# Substitutions in a minibinder against a Cytophagales DUF4404 protein

The target was a DUF4404 family protein from Cytophagales.

Target sequence: MATTSPTSQLDATLATLQGGLNKITDAASADLAGWLKTLHGNADLADVAQELQRLHDAIAHNQHGTIADSLSALSEQTKQAAVTATPDSQSRLYQLSDVLKQAAGQVGA

Starting minibinder sequence: EELMAIEEEIIEAEQEERERGERARPGAFLSRRLRRALSRLLRYMIRTFREAFIDNPERQAAKAANNN

Co-folded model of the target and the binder:
Amino acid sequence: MATTSPTSQLDATLATLQGGLNKITDAASADLAGWLKTLHGNADLADVAQELQRLHDAIAHNQHGTIADSLSALSEQTKQAAVTATPDSQSRLYQLSDVLKQAAGQVGA
Amino acid sequence: EELMAIEEEIIEAEQEERERGERARPGAFLSRRLRRALSRLLRYMIRTFREAFIDNPERQAAKAANNN
């Protein structure tokens, strides 16, 4: 009679790998949940949080057009957030906005 | 520096798909390379916004000054 512990451990490992490939954001999902909770308390960042969730879901479901739309929306939202950011953060946010816009063009073309 | 690496990976993944002619299929699924690069970009965004608006020393210092 085989014990369930070694077999269960192998099954759980395989499910984790498959879930990781299909849910490539498992670790990012935990960070995103905490992020969304904090961001919903900030009106300027609530739109970013919603769009990040949308992007996450689109990547998980291979929704090519939705990914492009989310990246474009995030590029604009990042640019708007940078206007009110501290000077140290502003340069990084503008760079991020540019990369998001370029990524949207690459994915959408 | 990390952001530029992510951007380069996205561009290279798209160029590989174009060279193979796979981009002629609108609505085609993302390559695994492209999905990985986009996931890296997503994680970078989360970290960047957290550092800019949540864990920001300038914002923390301003709040401490106002508590006096």

All structures and binding outcomes here were computed predictions, with nothing measured at the bench.

## 1. I46W and E58Q

Combining I46W in helix 2 with E58Q in helix 3 left predicted binding about the same. Binder Ile46 had rested against target Trp35, with a backbone hydrogen bond to it. The larger tryptophan also reached Thr38 and Leu39, but that bond disappeared, as did the packing of binder Leu42 and Arg50. Gln58 removed a negative charge near target Asp88 and met Thr86. Gains and losses may have cancelled, and the starting sequence remained the working design.

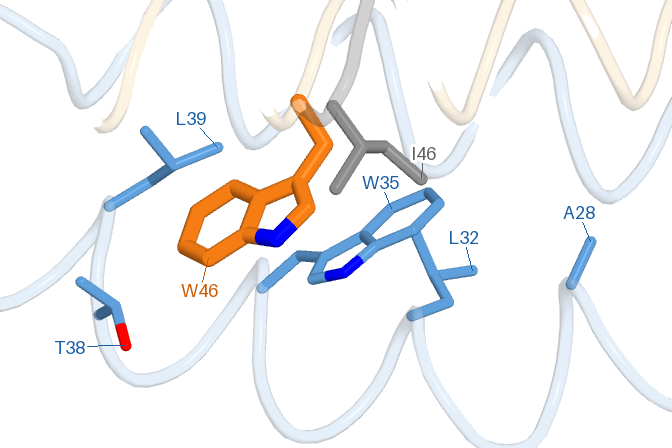
I46W, with the old side chain in gray, the new one in orange and target residues, including Trp35, Thr38 and Leu39, in blue. Each close-up shows one of several predicted models, with close polar atoms joined by dashes; the text follows the consensus of the predictions, so the two can differ.

## 2. R32A

R32A made no appreciable difference to the modelled interaction and was not kept. Neither arginine nor alanine at this helix 2 position had a consistent partner on the target, which probably explained why the long, charged side chain was dispensable.

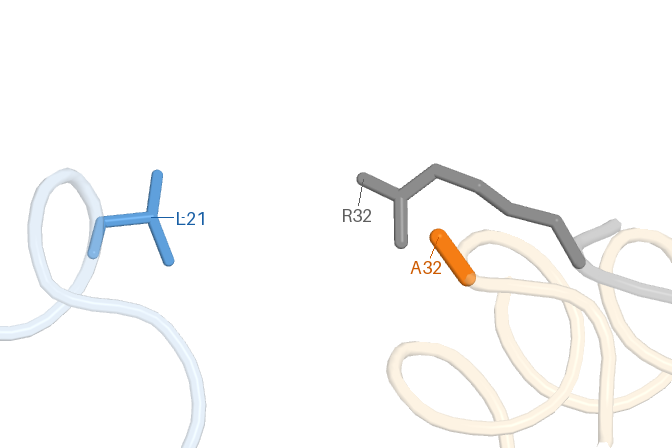
R32A, shown with target Leu21.

## 3. E7L, F29K and M45I

The mutant carrying E7L, F29K and M45I was predicted to bind better and became the working design. In helix 1, Glu7 had touched only target Val99, whereas leucine extended across Val99, Gln102 and Ala103. A nonpolar side chain plausibly suited that valine and alanine surface better than a carboxylate did.

In helix 2, Ile45 retained methionine's contacts with target Leu52, Leu96 and Leu100, giving up Leu74. Being shorter and less flexible, isoleucine may have been easier to immobilize among these leucines. In the binder's loop, Lys29 lay against target Asn62 as phenylalanine had, and neighboring Leu30 picked up target Ile59. Because the substitutions came together, none could be credited alone.

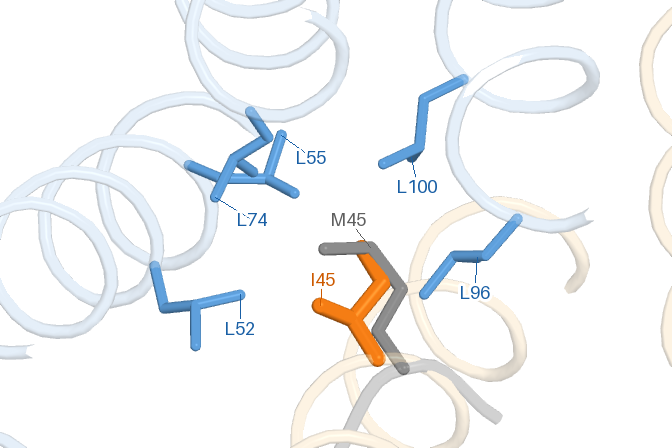
M45I among target Leu52, Leu55, Leu74, Leu96 and Leu100.

## 4. I11K and R50I

With I11K and R50I, the mutant roughly matched the working design in silico and was set aside. Lys11 in helix 1 met target Gln106, just as isoleucine had. Ile50 in helix 2 preserved arginine's contact with target Trp35 and added Leu39. Both positions seemed able to pack through the hydrocarbon part of a side chain, whether or not it ended in a charge.

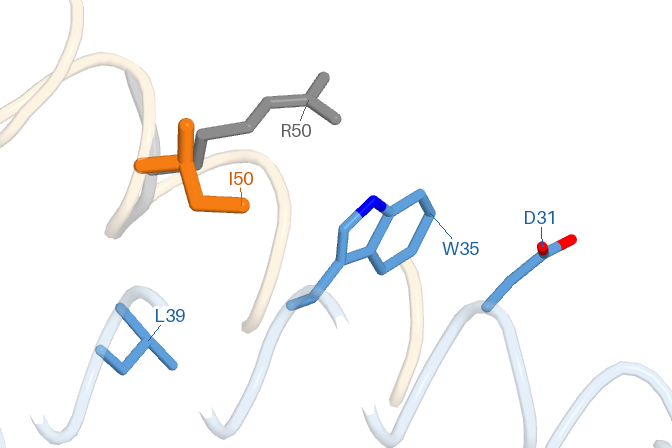
R50I with target Asp31, Trp35 and Leu39.

## 5. E14D, F49D and E51Q

E14D, F49D and E51Q together produced a far poorer predicted binder and were dropped. Phe49, in helix 2, had occupied a largely nonpolar pocket formed by target Leu45, Val48, Thr78, Ala81 and Leu93. Aspartate only grazed that site, and nearby binder residues Phe53 and Ile54 lost packing too. Gln51 gave up the salt bridge to target Arg92, while Asp14 in helix 1 gained a hydrogen bond to target Gln106.

Replacing an aromatic ring with a small, strongly hydrated carboxylate was the likeliest cause, although the missing salt bridge could have contributed.

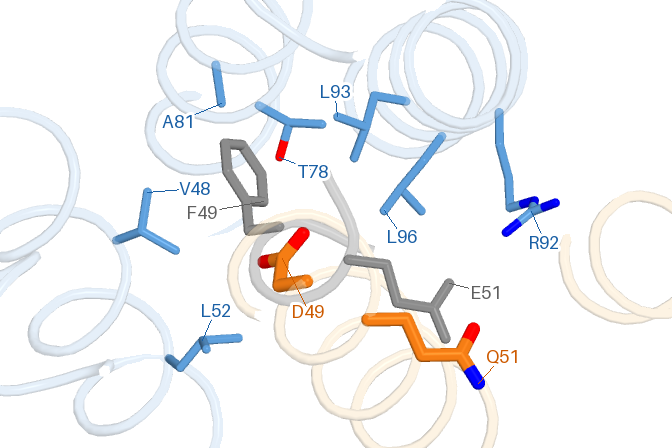
F49D and E51Q with target residues including Val48, Thr78, Arg92 and Leu93.

## 6. R32Q, S39I and R50W

The helix 2 substitutions R32Q, S39I and R50W had little net effect on predicted binding, so none was retained. Position 32 still lacked a regular partner. Ile39 settled against target Ile24 and Ile59, where serine had only brushed the latter. Trp50 kept target Trp35 and reached Thr38, but binder Ile54 lost its own contact with that threonine, so some of the new packing may simply have replaced old.

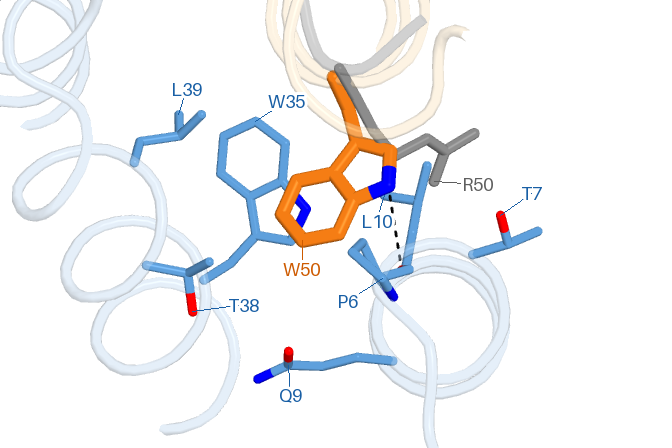
R50W with target residues including Trp35, Thr38 and Leu39.

## 7. R43Y

After R43Y, the modelled interaction was about as strong as before, and the working design stood. The tyrosine in helix 2 lay against target Ala28, which arginine had only skimmed, and binder Asn56 gained a hydrogen bond to target Thr86. An alanine methyl group perhaps offered the ring too little surface to matter.

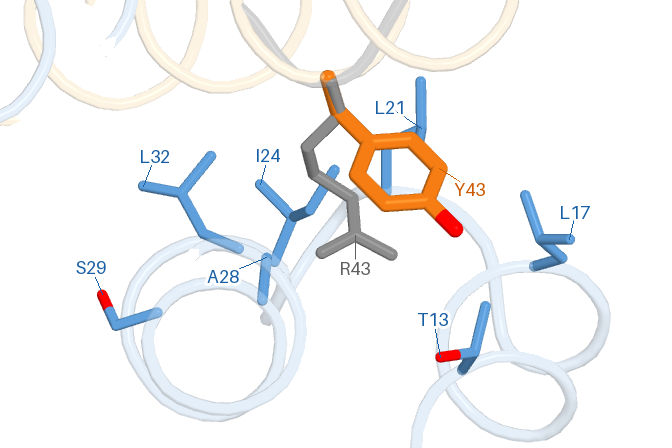
R43Y with target residues including Ile24, Ala28 and Leu32.

## 8. L7G and L34I

The L7G and L34I mutant was predicted to bind more weakly and was discarded. Without a side chain, Gly7 lost leucine's packing across target Val99, Gln102 and Ala103, keeping only a glancing contact with the valine. Glycine may also have destabilized helix 1. In helix 2, Ile34 gave up just a marginal contact with target His64, making position 7 the likelier cause. New contacts from binder Ile10 and Arg23 evidently did not compensate.

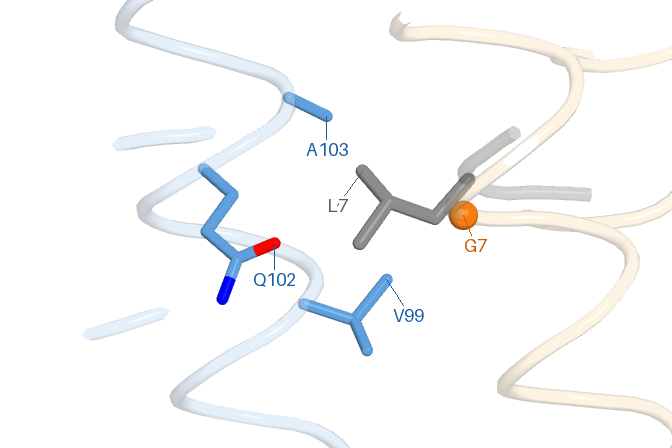
L7G with target Val99, Gln102 and Ala103.

## 9. R43N

R43N was neutral in silico and was not adopted. The shorter asparagine lost arginine's faint contact with target Ala28. Elsewhere, binder Asn56 gained a hydrogen bond to target Thr86, and binder Arg18 left target Ala109. With arginine, tyrosine and asparagine performing alike, position 43 appeared to contribute little.

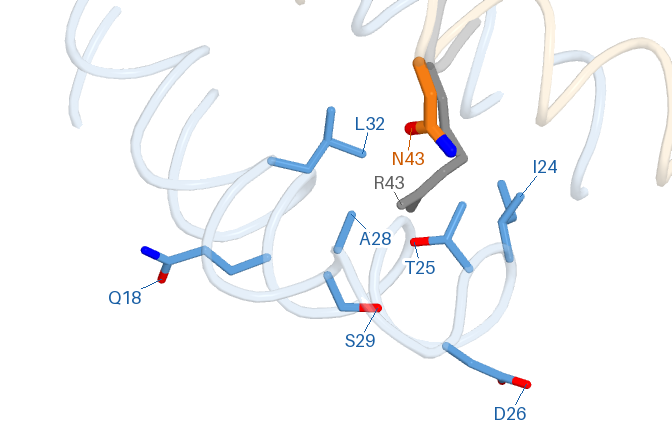
R43N with target residues including Ile24, Ala28 and Ser29.

## 10. L38F, F49M and R50P

Introducing L38F, F49M and R50P into helix 2 made the modelled interaction much weaker, and the working design stayed. Phe38 added target Leu71 and Val107 to leucine's partners, Ile59 and Ile67. Met49, however, touched only target Leu93 in the pocket that phenylalanine had spanned.

Pro50 still met target Trp35, but proline lacks the amide hydrogen needed for helical hydrogen bonding and may have distorted this stretch. Binder Thr48 lost target Leu96, and binder Arg18 and Leu30 also shed contacts. A poorly filled pocket, a strained helix or crowding by Phe38 could each have contributed.

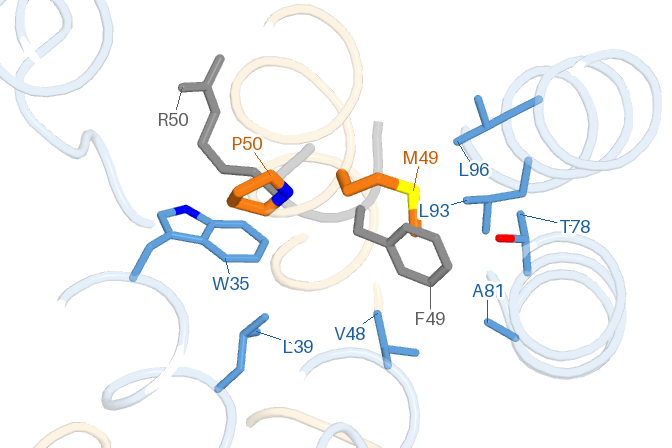
F49M and R50P with target residues including Trp35, Val48, Thr78 and Leu93.

## 11. L30M and R36A

L30M paired with R36A gave a comparable predicted binder, and neither was carried forward. In the loop, Met30 preserved leucine's backbone hydrogen bond to target Asn62 and its packing against Asn62, His64 and Ile67, though not Ile59. It therefore seemed an adequate nonpolar substitute. Position 36 in helix 2 had no lasting target contact in either form, while binder Arg50 gained a salt bridge to target Asp31.

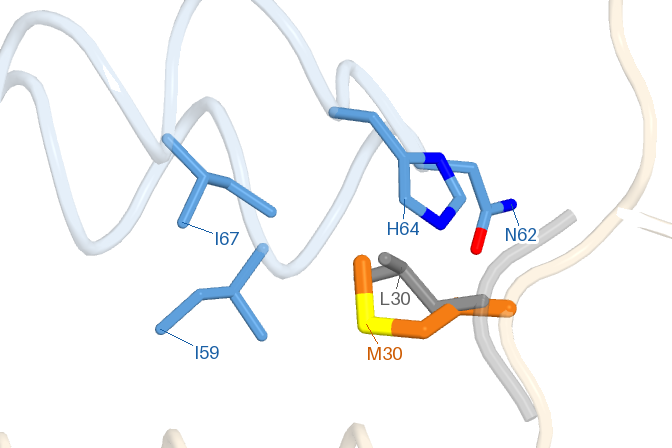
L30M with target Ile59, Asn62, His64 and Ile67.

## 12. L30M, I46E and F49R

The combination of L30M, I46E and F49R severely underperformed in silico and was rejected. The binder could not be placed reliably on the target, so there were no new contacts to interpret. Previously, Ile46 had sat against target Leu32, Trp35 and Leu52, with Phe49 in its pocket nearby. Since Met30 had been tolerated in mutant 11, the probable cause was the cost of burying charge at one or both of these helix 2 positions.

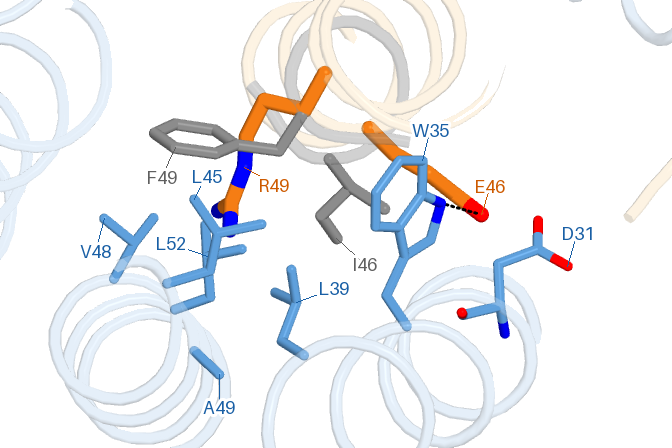
F49R and I46E with target residues including Trp35, Leu45, Val48 and Leu52.

## 13. A28K and R35K

With A28K and R35K, predicted binding hardly moved, and both were left behind. Alanine at loop position 28 had lightly touched target Asn62 and His64, and lysine merely brushed Asn62. In helix 2, Lys35 turned arginine's tenuous contacts into packing against target Ile59 and a hydrogen bond to Asn62. These closer contacts brought no evident benefit.

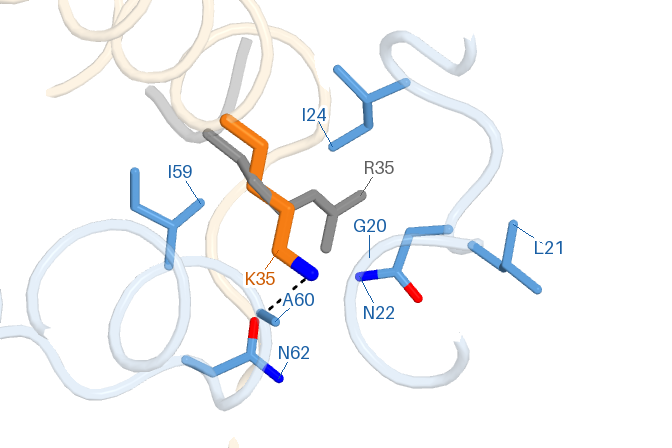
R35K with target residues including Ile59, Ala60 and Asn62.

## 14. E1S and R59Y

The mutant with E1S and R59Y was predicted to bind far more tightly and took over as the working design. Neither residue at the binder's N terminus engaged the target consistently. In helix 3, Tyr59 gave up arginine's salt bridge to target Asp44 and only skimmed Thr84, Ala85 and Thr86. Hydrogen bonds appeared from binder Asn56 to target Thr86 and from binder Lys63 to target Asn42.

Helix 3 may have settled more favorably against the target's loops, but the contacts did not readily explain so large a gain, and neither substitution was tested alone.

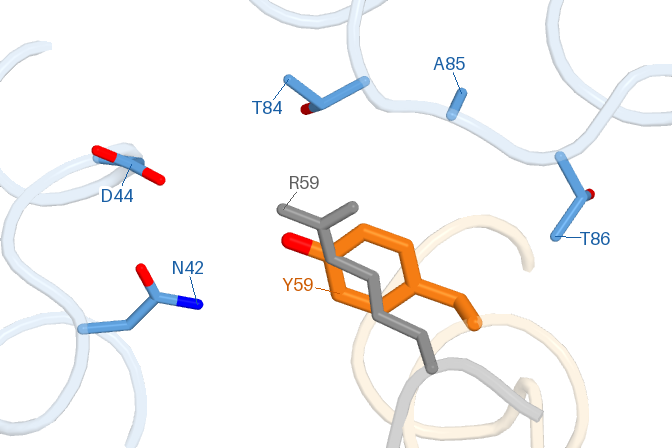
R59Y with target Asn42, Asp44, Thr84, Ala85 and Thr86.

## 15. E14A

E14A strengthened the modelled interaction and joined the working design. Glu14 had lain against target Gln106 and Val107, and alanine kept only Gln106. Its helix 1 neighbors gained, however, as Ile10 reached target Ala103 and Arg18 formed a hydrogen bond to target Gln106. Farther away, binder Phe49 lost target Leu93. A small, helix-favoring residue may have let helix 1 fit more snugly, while avoiding the cost of stripping water from a carboxylate.

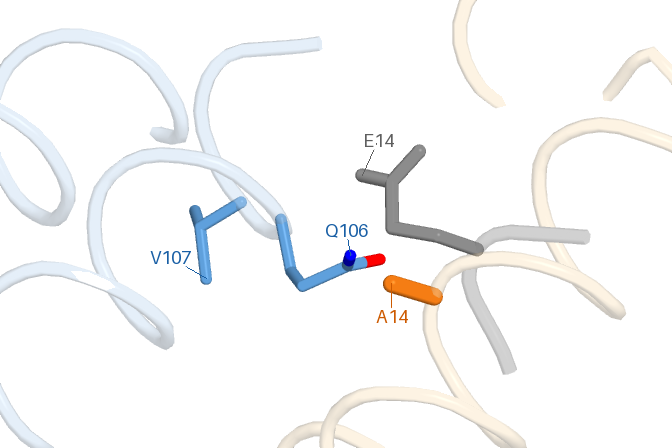
E14A with target Gln106 and Val107.

## 16. R35K

On its own, R35K left predicted affinity essentially unchanged, so arginine stayed. In this background Arg35 had made hydrogen bonds to target Asn62 and the backbone of Ile59. Lysine kept the former and exchanged the latter for packing. As in mutant 13, either long, basic side chain seemed to serve.

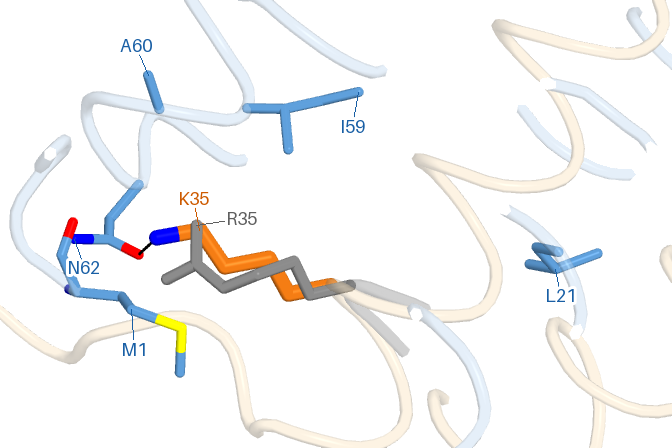
R35K with target residues including Leu21, Ile59 and Asn62.

## 17. R50I

R50I alone performed on a par with the working design in silico and was not taken up. Isoleucine leaned on target Trp35 as arginine had. Binder Ile46 gained target Leu52, binder Ile54 lost target Trp35, and binder Glu58 no longer sat near the like charge of target Asp88. Together with mutants 4 and 6, this suggested that position 50 accepted quite different side chains.

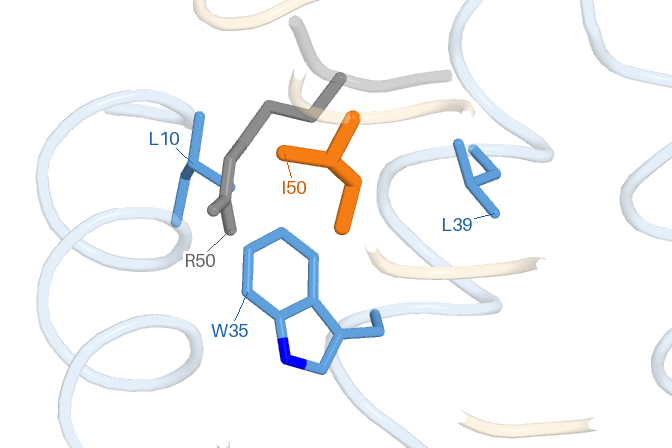
R50I with target Leu10, Trp35 and Leu39.

## The best design

Mutant 15 was the best overall and a far better predicted binder than the start. It carried E1S, E7L, E14A, F29K, M45I and R59Y, and its interface was modelled with confidence.

Final sequence: SELMAILEEIIEAAQEERERGERARPGAKLSRRLRRALSRLLRYIIRTFREAFIDNPEYQAAKAANNN

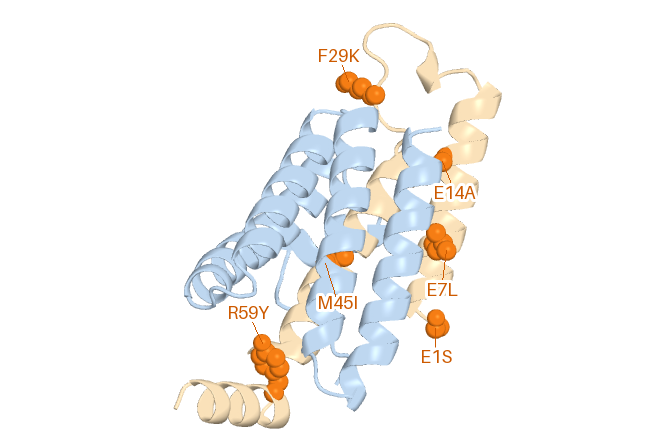
The final complex, with the target in pale blue, the binder in pale orange and side chains that differ from the start as orange spheres.

## What this target wants from a binder

The predictions favored a nonpolar face on binder helix 2. Phe49 and Phe53 packed around target Leu45 and Ala81, Ile45 met target Leu52, Leu96 and Leu100, and Ile46 and Ile54 lay against target Trp35. Every mutant that replaced Phe49 fared far worse in silico, even with methionine, although each carried other substitutions.

On helix 1, the preferred designs had leucine at position 7 against target Val99, and a small alanine at 14 beside target Gln106. Polar contacts surrounded this core, with binder Arg18, Arg35, Glu51, Asn56 and Lys63 meeting target Gln106, Asn62, Arg92, Thr86 and Asn42, respectively. Ser1 and Tyr59 were strongly favored as a pair, for uncertain reasons.

The predictions argued against charge in the nonpolar patch around binder positions 46 and 49, and against glycine at 7 or proline at 50, all inferred from combined substitutions. Binder positions 32, 36 and 43 appeared permissive, and extra contacts alone were no guarantee of tighter predicted binding.